# Editing a nanobody against proteasome assembly chaperone 3

The target is proteasome assembly chaperone 3 from Candidatus Lokiarchaeota archaeon.

Target sequence: MKAIIERSKQLDKIKIHISIFTLHKSYLVLISDQETMGIGNVTLGIPPSIEGMKVSAATHQLFGVQQKILSNIIVEKISSFFNAPVLLLLFLKSISDDQEISKPLILFLNEILIDIPKNGNI

Starting nanobody, numbered sequentially like the target: QVQLVETGGGLVQPGGSLKLSCAASGSTSGITDRGWYRQAPGKQRELVATMLGNDPAISEDSVKGRFTISRDNAKNTVYLQMNSLKPEDTAVYYCNAWVLAPNGRFYWGQGTQVTVSS

Every structure and binding outcome here is a computer prediction, not a measurement.

## CDR3 and the helix around the target's Ser80

The first design changes the binder's tryptophan 98 to glutamate. Once this edit is in the sequence, predicted affinity is far lower. Trp98, in the CDR3 loop, lies against the target's Lys77 and Phe81, and with glutamate there the binder finds no reliable placement. A negative charge might seem a good partner for lysine, but the site probably needs the broad ring to cover the lysine's hydrocarbon stem and the neighboring phenylalanine. The starting sequence remains the template, the best design so far.

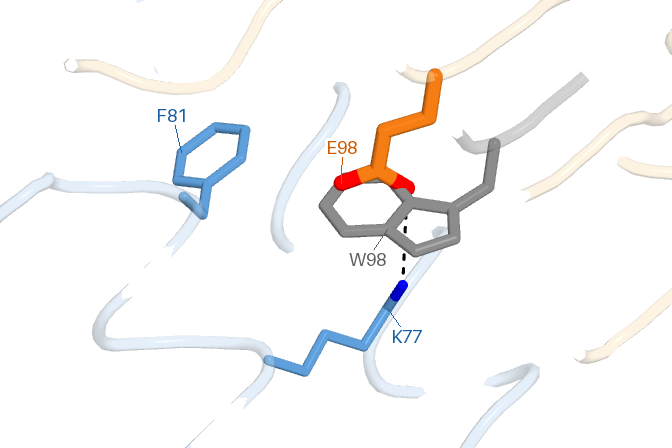
Tryptophan 98 to glutamate near the target's Lys77 and Phe81, with the old side chain gray, the new one orange and target residues blue. Here and below, any dashes link polar atoms that lie close in one sampled model; the text goes by what most predictions agree on, which may be fewer bonds.

Next come two CDR3 edits, alanine 101 to phenylalanine and asparagine 103 to arginine. The modelled interface is plausibly more stable. Asn103 only grazes the target's Ser80 and Asn83, whereas the longer arginine settles against Asn83. Position 101 makes no consistent contact before or after. The arginine's reach may help, but the edits arrive together, so neither can take the credit. Both join the template.

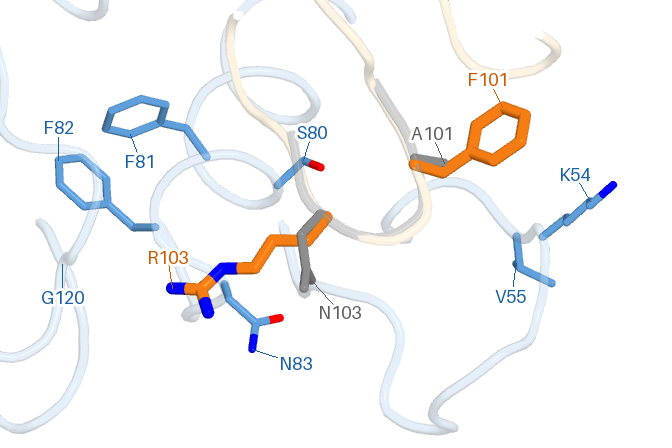
Alanine 101 to phenylalanine and asparagine 103 to arginine, with the target's Lys54, Val55, Ser80 and Asn83.

With leucine 100 to serine and phenylalanine 101 to arginine, the binder is predicted to hold the target about as tightly. Leu100 rests on the target's Glu76 and hydrogen bonds to Ser80 through its own backbone; the small serine merely brushes Ser80. Position 101 again has no regular partner. Leucine's packing may be worth little here, or the edits may offset each other. The template stays as it is.

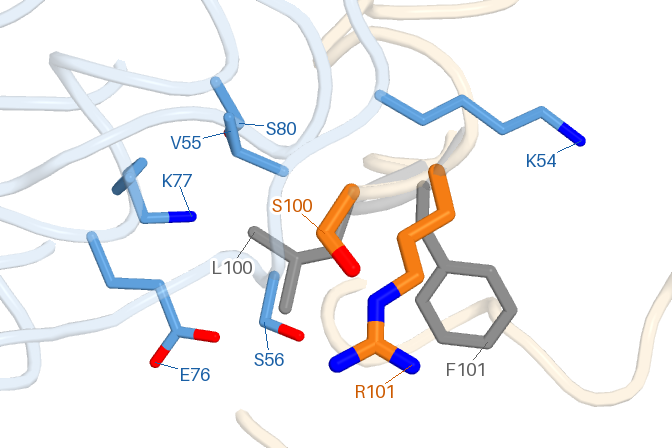
Leucine 100 to serine and phenylalanine 101 to arginine, with the target's Lys54, Val55, Glu76 and Ser80.

For glycine 104 to arginine, the computed verdict is a large loss. The binder's Gly104 forms a backbone-to-backbone hydrogen bond with the target's Ser80, and the arginine version has no convincing bound structure. Glycine lets a chain approach closely and bend in ways other residues resist, so a side chain here probably crowds the target or distorts the loop. Gly104 stays.

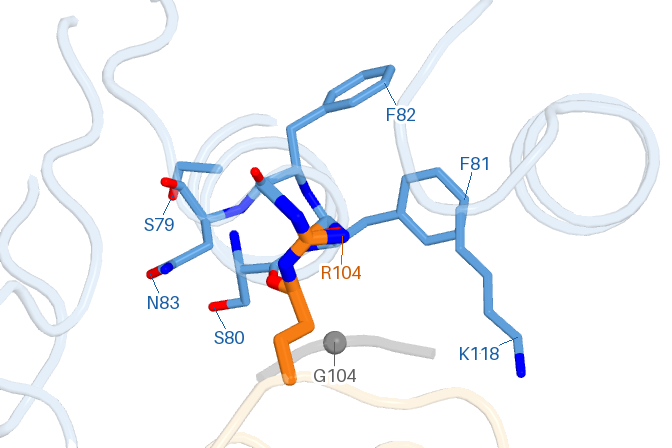
Glycine 104 to arginine beside the target's Ser80, Phe81 and Asn83.

Another design pairs glycine 104 to threonine with phenylalanine 106 to methionine. Predicted binding is far worse than the template's. The original residues supply the backbone bond to the target's Ser80 and an aromatic ring against its Asn110, Leu113 and Ile114; the edited binder cannot be placed with confidence. This fits a need for glycine at 104, though losing the ring could also contribute. Neither edit is kept.

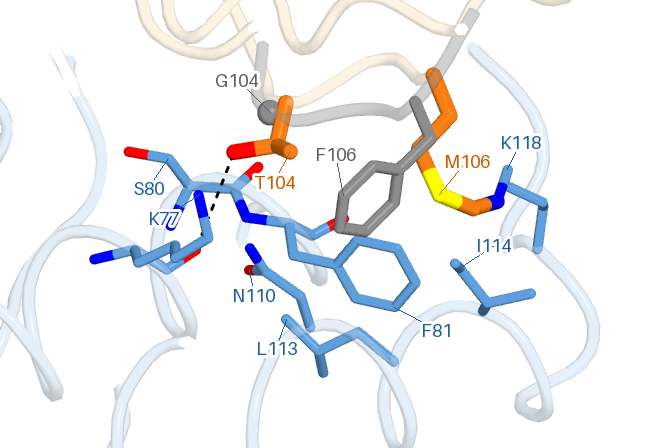
Glycine 104 to threonine and phenylalanine 106 to methionine, with the target's Ser80, Asn110, Leu113 and Ile114.

Changing tryptophan 98 to methionine along with leucine 100 to histidine severely compromises predicted affinity. Met98 still reaches the target's Lys77 but misses Phe81. His100 keeps the backbone bond to Ser80 and leans on that serine instead of Glu76. Given the glutamate result at 98, the missing tryptophan is a reasonable suspect, but the histidine's share is unknown. Both edits are dropped.

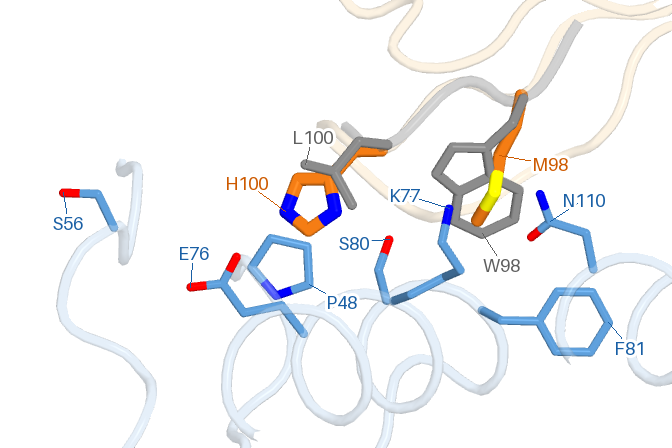
Tryptophan 98 to methionine and leucine 100 to histidine, with the target's Glu76, Lys77, Ser80 and Phe81.

Once leucine 100 to arginine is in the sequence, affinity is expected to be higher. Leucine can only rest against the target's Glu76, while arginine forms a salt bridge with it. A hydrogen bond to the target's Ser56 also appears, and the backbone bond to Ser80 goes. A long, positive side chain seems to make better use of this acidic, polar spot. Arg100 enters the template.

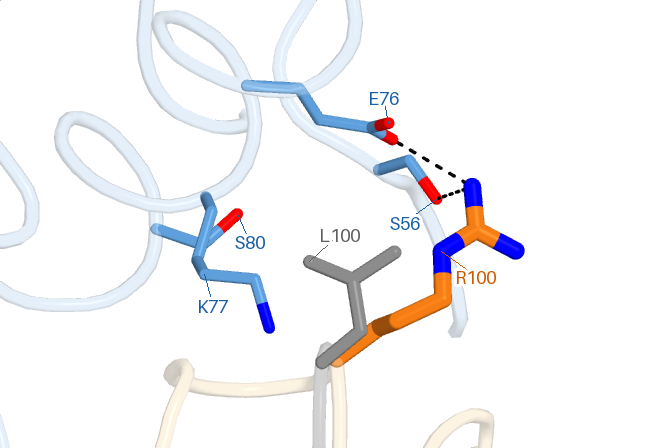
Leucine 100 to arginine among the target's Ser56, Glu76 and Ser80.

## CDR2 and the helix around the target's Leu107

After leucine 52 to glutamine, the predicted interface is plausibly less stable. The binder's Leu52 nestles against the target's Lys103, Ile106 and Leu107, but glutamine touches only Lys103. Its polar amide is probably a poor match for the two greasy residues. Farther off, the binder's Asp33 loses its salt bridge to the target's Lys77, and Arg100 trades its Ser56 hydrogen bond for a backbone bond to Ser80. Leucine is retained.

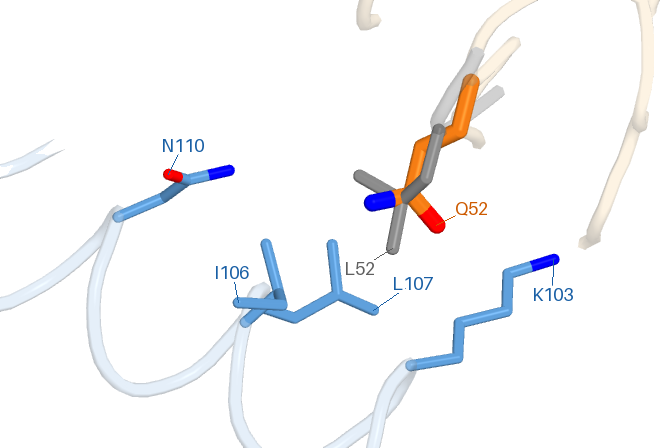
Leucine 52 to glutamine facing the target's Lys103, Ile106 and Leu107.

With serine 29 to alanine in CDR1 and leucine 52 to proline, the modelled binder appears to grip far less tightly. Ser29 has only a glancing contact with the target's Lys54, and alanine has nothing steady. Pro52 loses all of leucine's packing, the binder shifts, and its Thr50 leaves the target's Leu107. Proline's short, rigid ring may be unable to cover the patch, although this pair does not isolate its effect. The template is unchanged.

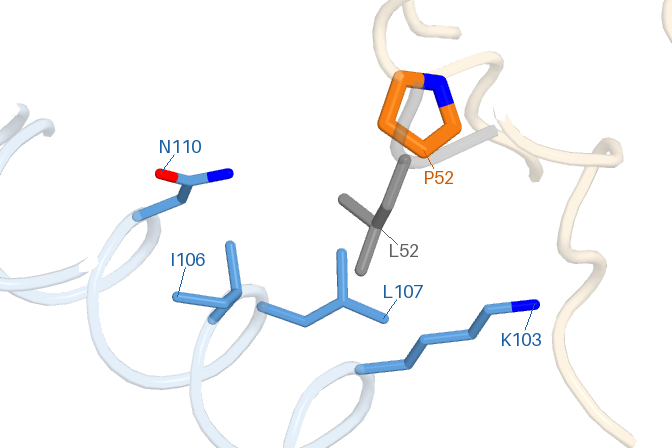
Leucine 52 to proline near the target's Lys103, Ile106 and Leu107.

Aspartate 55 to leucine comes next, together with arginine 100 to serine. The predicted result is a loss. Leu55 sits against the target's Lys103 as aspartate does, while Ser100 exchanges the Glu76 salt bridge and Ser56 hydrogen bond for a backbone bond to Ser80. CDR2 also rearranges: the binder's Ile58 meets the target's Lys103 and Leu107 as Thr50 and Leu52 give up packing there. Removing the charge pair is a likely cost, but either edit could matter, and neither is adopted.

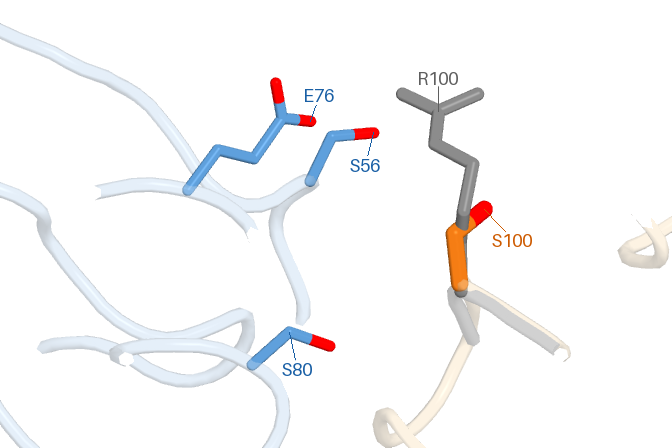
Arginine 100 to serine with the target's Ser56, Glu76 and Ser80.

Computed binding after leucine 52 to tryptophan is worse than the template's. The large ring keeps the target's Lys103 and Ile106 and extends to Ile73 and Ser102, but it abandons Leu107. Touching more residues does not guarantee a better fit. Every replacement tried at 52 loses Leu107, which suggests that leucine's size and shape matter alongside its hydrophobicity. Leu52 stays.

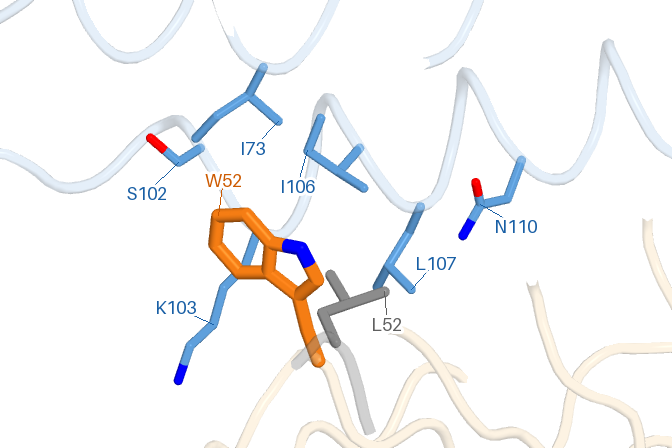
Leucine 52 to tryptophan with the target's Ile73, Ser102, Lys103, Ile106 and Leu107.

## Around the target's Lys77, Lys103 and Asn110

The aspartate 33 to phenylalanine edit sharply reduces predicted affinity. Asp33, in the binder's CDR1, forms a salt bridge with the target's Lys77, and the phenylalanine design yields no dependable complex. A bulky, uncharged ring probably crowds this spot and leaves the lysine's charge without a partner. The edit is discarded.

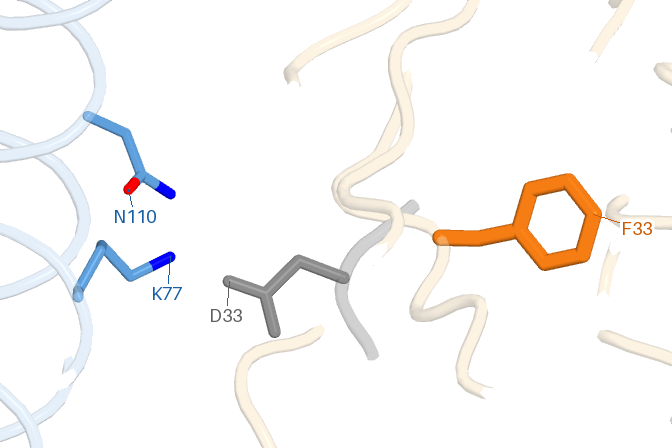
Aspartate 33 to phenylalanine, laid onto the template's pose, near the target's Lys77 and Asn110.

Once aspartate 55 to tyrosine is in place, predicted affinity is essentially unchanged. The binder's Asp55 touches only the target's Lys103, whereas tyrosine also covers Ser102 and Ile106. Elsewhere, the binder's Ile58 and Trp98 gain packing, and its framework Arg45 loses a salt bridge to the target's Asp115. These changes may cancel, or position 55 may simply be tolerant. The template keeps aspartate.

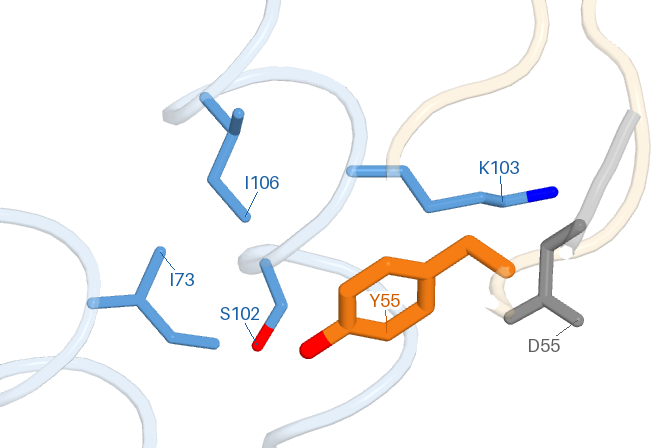
Aspartate 55 to tyrosine with the target's Ser102, Lys103 and Ile106.

The computed interface after phenylalanine 106 to histidine is plausibly much less stable. Both rings contact the target's Asn110, Leu113 and Ile114, so the partners alone don't explain the drop. The binder's Arg45 loses its salt bridge, but that also happens with Tyr55 at no net cost. More likely, the smaller, more polar histidine covers the leucine and isoleucine poorly. Phe106 remains.

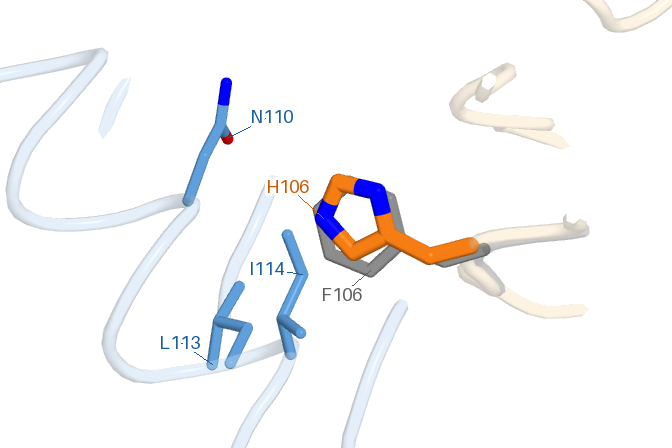
Phenylalanine 106 to histidine against the target's Asn110, Leu113 and Ile114.

With aspartate 33 to glutamate, the binder is predicted to hold on more tightly. Glu33 preserves the salt bridge to the target's Lys77 and adds a hydrogen bond to Asn110, one that aspartate makes in the starting design but not in the current template. The extra methylene group plausibly helps the same negative charge reach both partners. Glu33 joins the template.

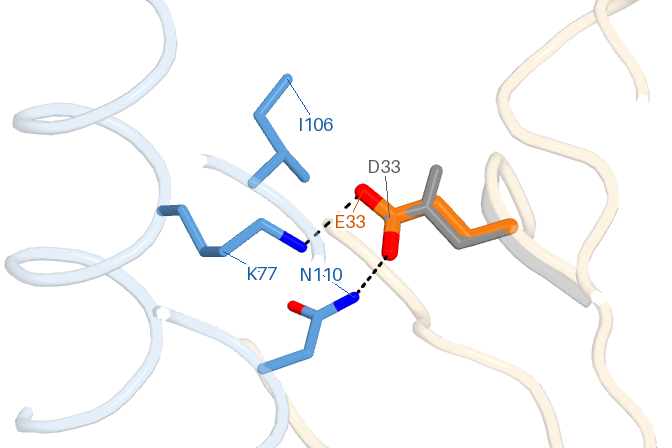
Aspartate 33 to glutamate with the target's Lys77, Ile106 and Asn110.

## CDR3 and the loop around the target's Val55

For phenylalanine 101 to methionine, the prediction is a loss. In the current template, the binder's Phe101 lies against the target's Lys54 and Val55, contacts it lacked when first introduced. Methionine only skims Val55 and Ser56, and the binder's neighboring Arg100 and Pro102 lose their packing on the target's Ser56 and Gly52. The flat ring appears to hold the two loops together better than a flexible chain does, so Phe101 stays.

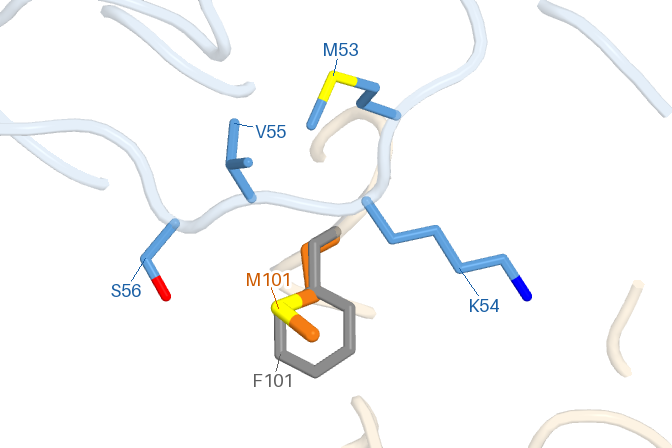
Phenylalanine 101 to methionine beside the target's Lys54, Val55 and Ser56.

## The complete interface

The best design overall carries four edits: aspartate 33 to glutamate, leucine 100 to arginine, alanine 101 to phenylalanine and asparagine 103 to arginine. It is predicted to bind far better than the starting nanobody, with a confidently modelled interface.

Final sequence: QVQLVETGGGLVQPGGSLKLSCAASGSTSGITERGWYRQAPGKQRELVATMLGNDPAISEDSVKGRFTISRDNAKNTVYLQMNSLKPEDTAVYYCNAWVRFPRGRFYWGQGTQVTVSS

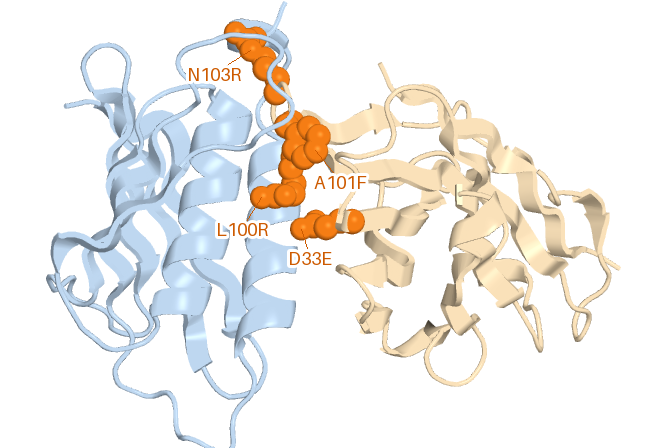
The whole final complex, with the target pale blue, the binder pale orange and the side chains that differ from the start as orange spheres.

The predictions favor a binder with well-fitted hydrophobic side chains: Trp98 on the target's Lys77 and Phe81, Phe106 by its Ile114, and Leu52 on its Ile106 and Leu107. The binder's Gly104 allows a close backbone bond to the target's Ser80. The framework residues Tyr37 and Trp108 also rest on the target's Ile114, though neither was varied.

They also favor complementary charges with enough reach: glutamate at binder position 33 for the target's Lys77 and Asn110, and arginine at 100 for its Glu76. Phenylalanine at 101 suits the target's Lys54 and Val55 once the other edits are present. Arginine at 103 meets the target's Asn83, but its separate contribution is untested, and binder position 55 accepts aspartate or tyrosine.

The predictions argue against adding a side chain at binder position 104, putting polar residues at 52, 98 or 106, enlarging Leu52 to tryptophan, or replacing the acid at 33 with a bulky hydrophobic ring.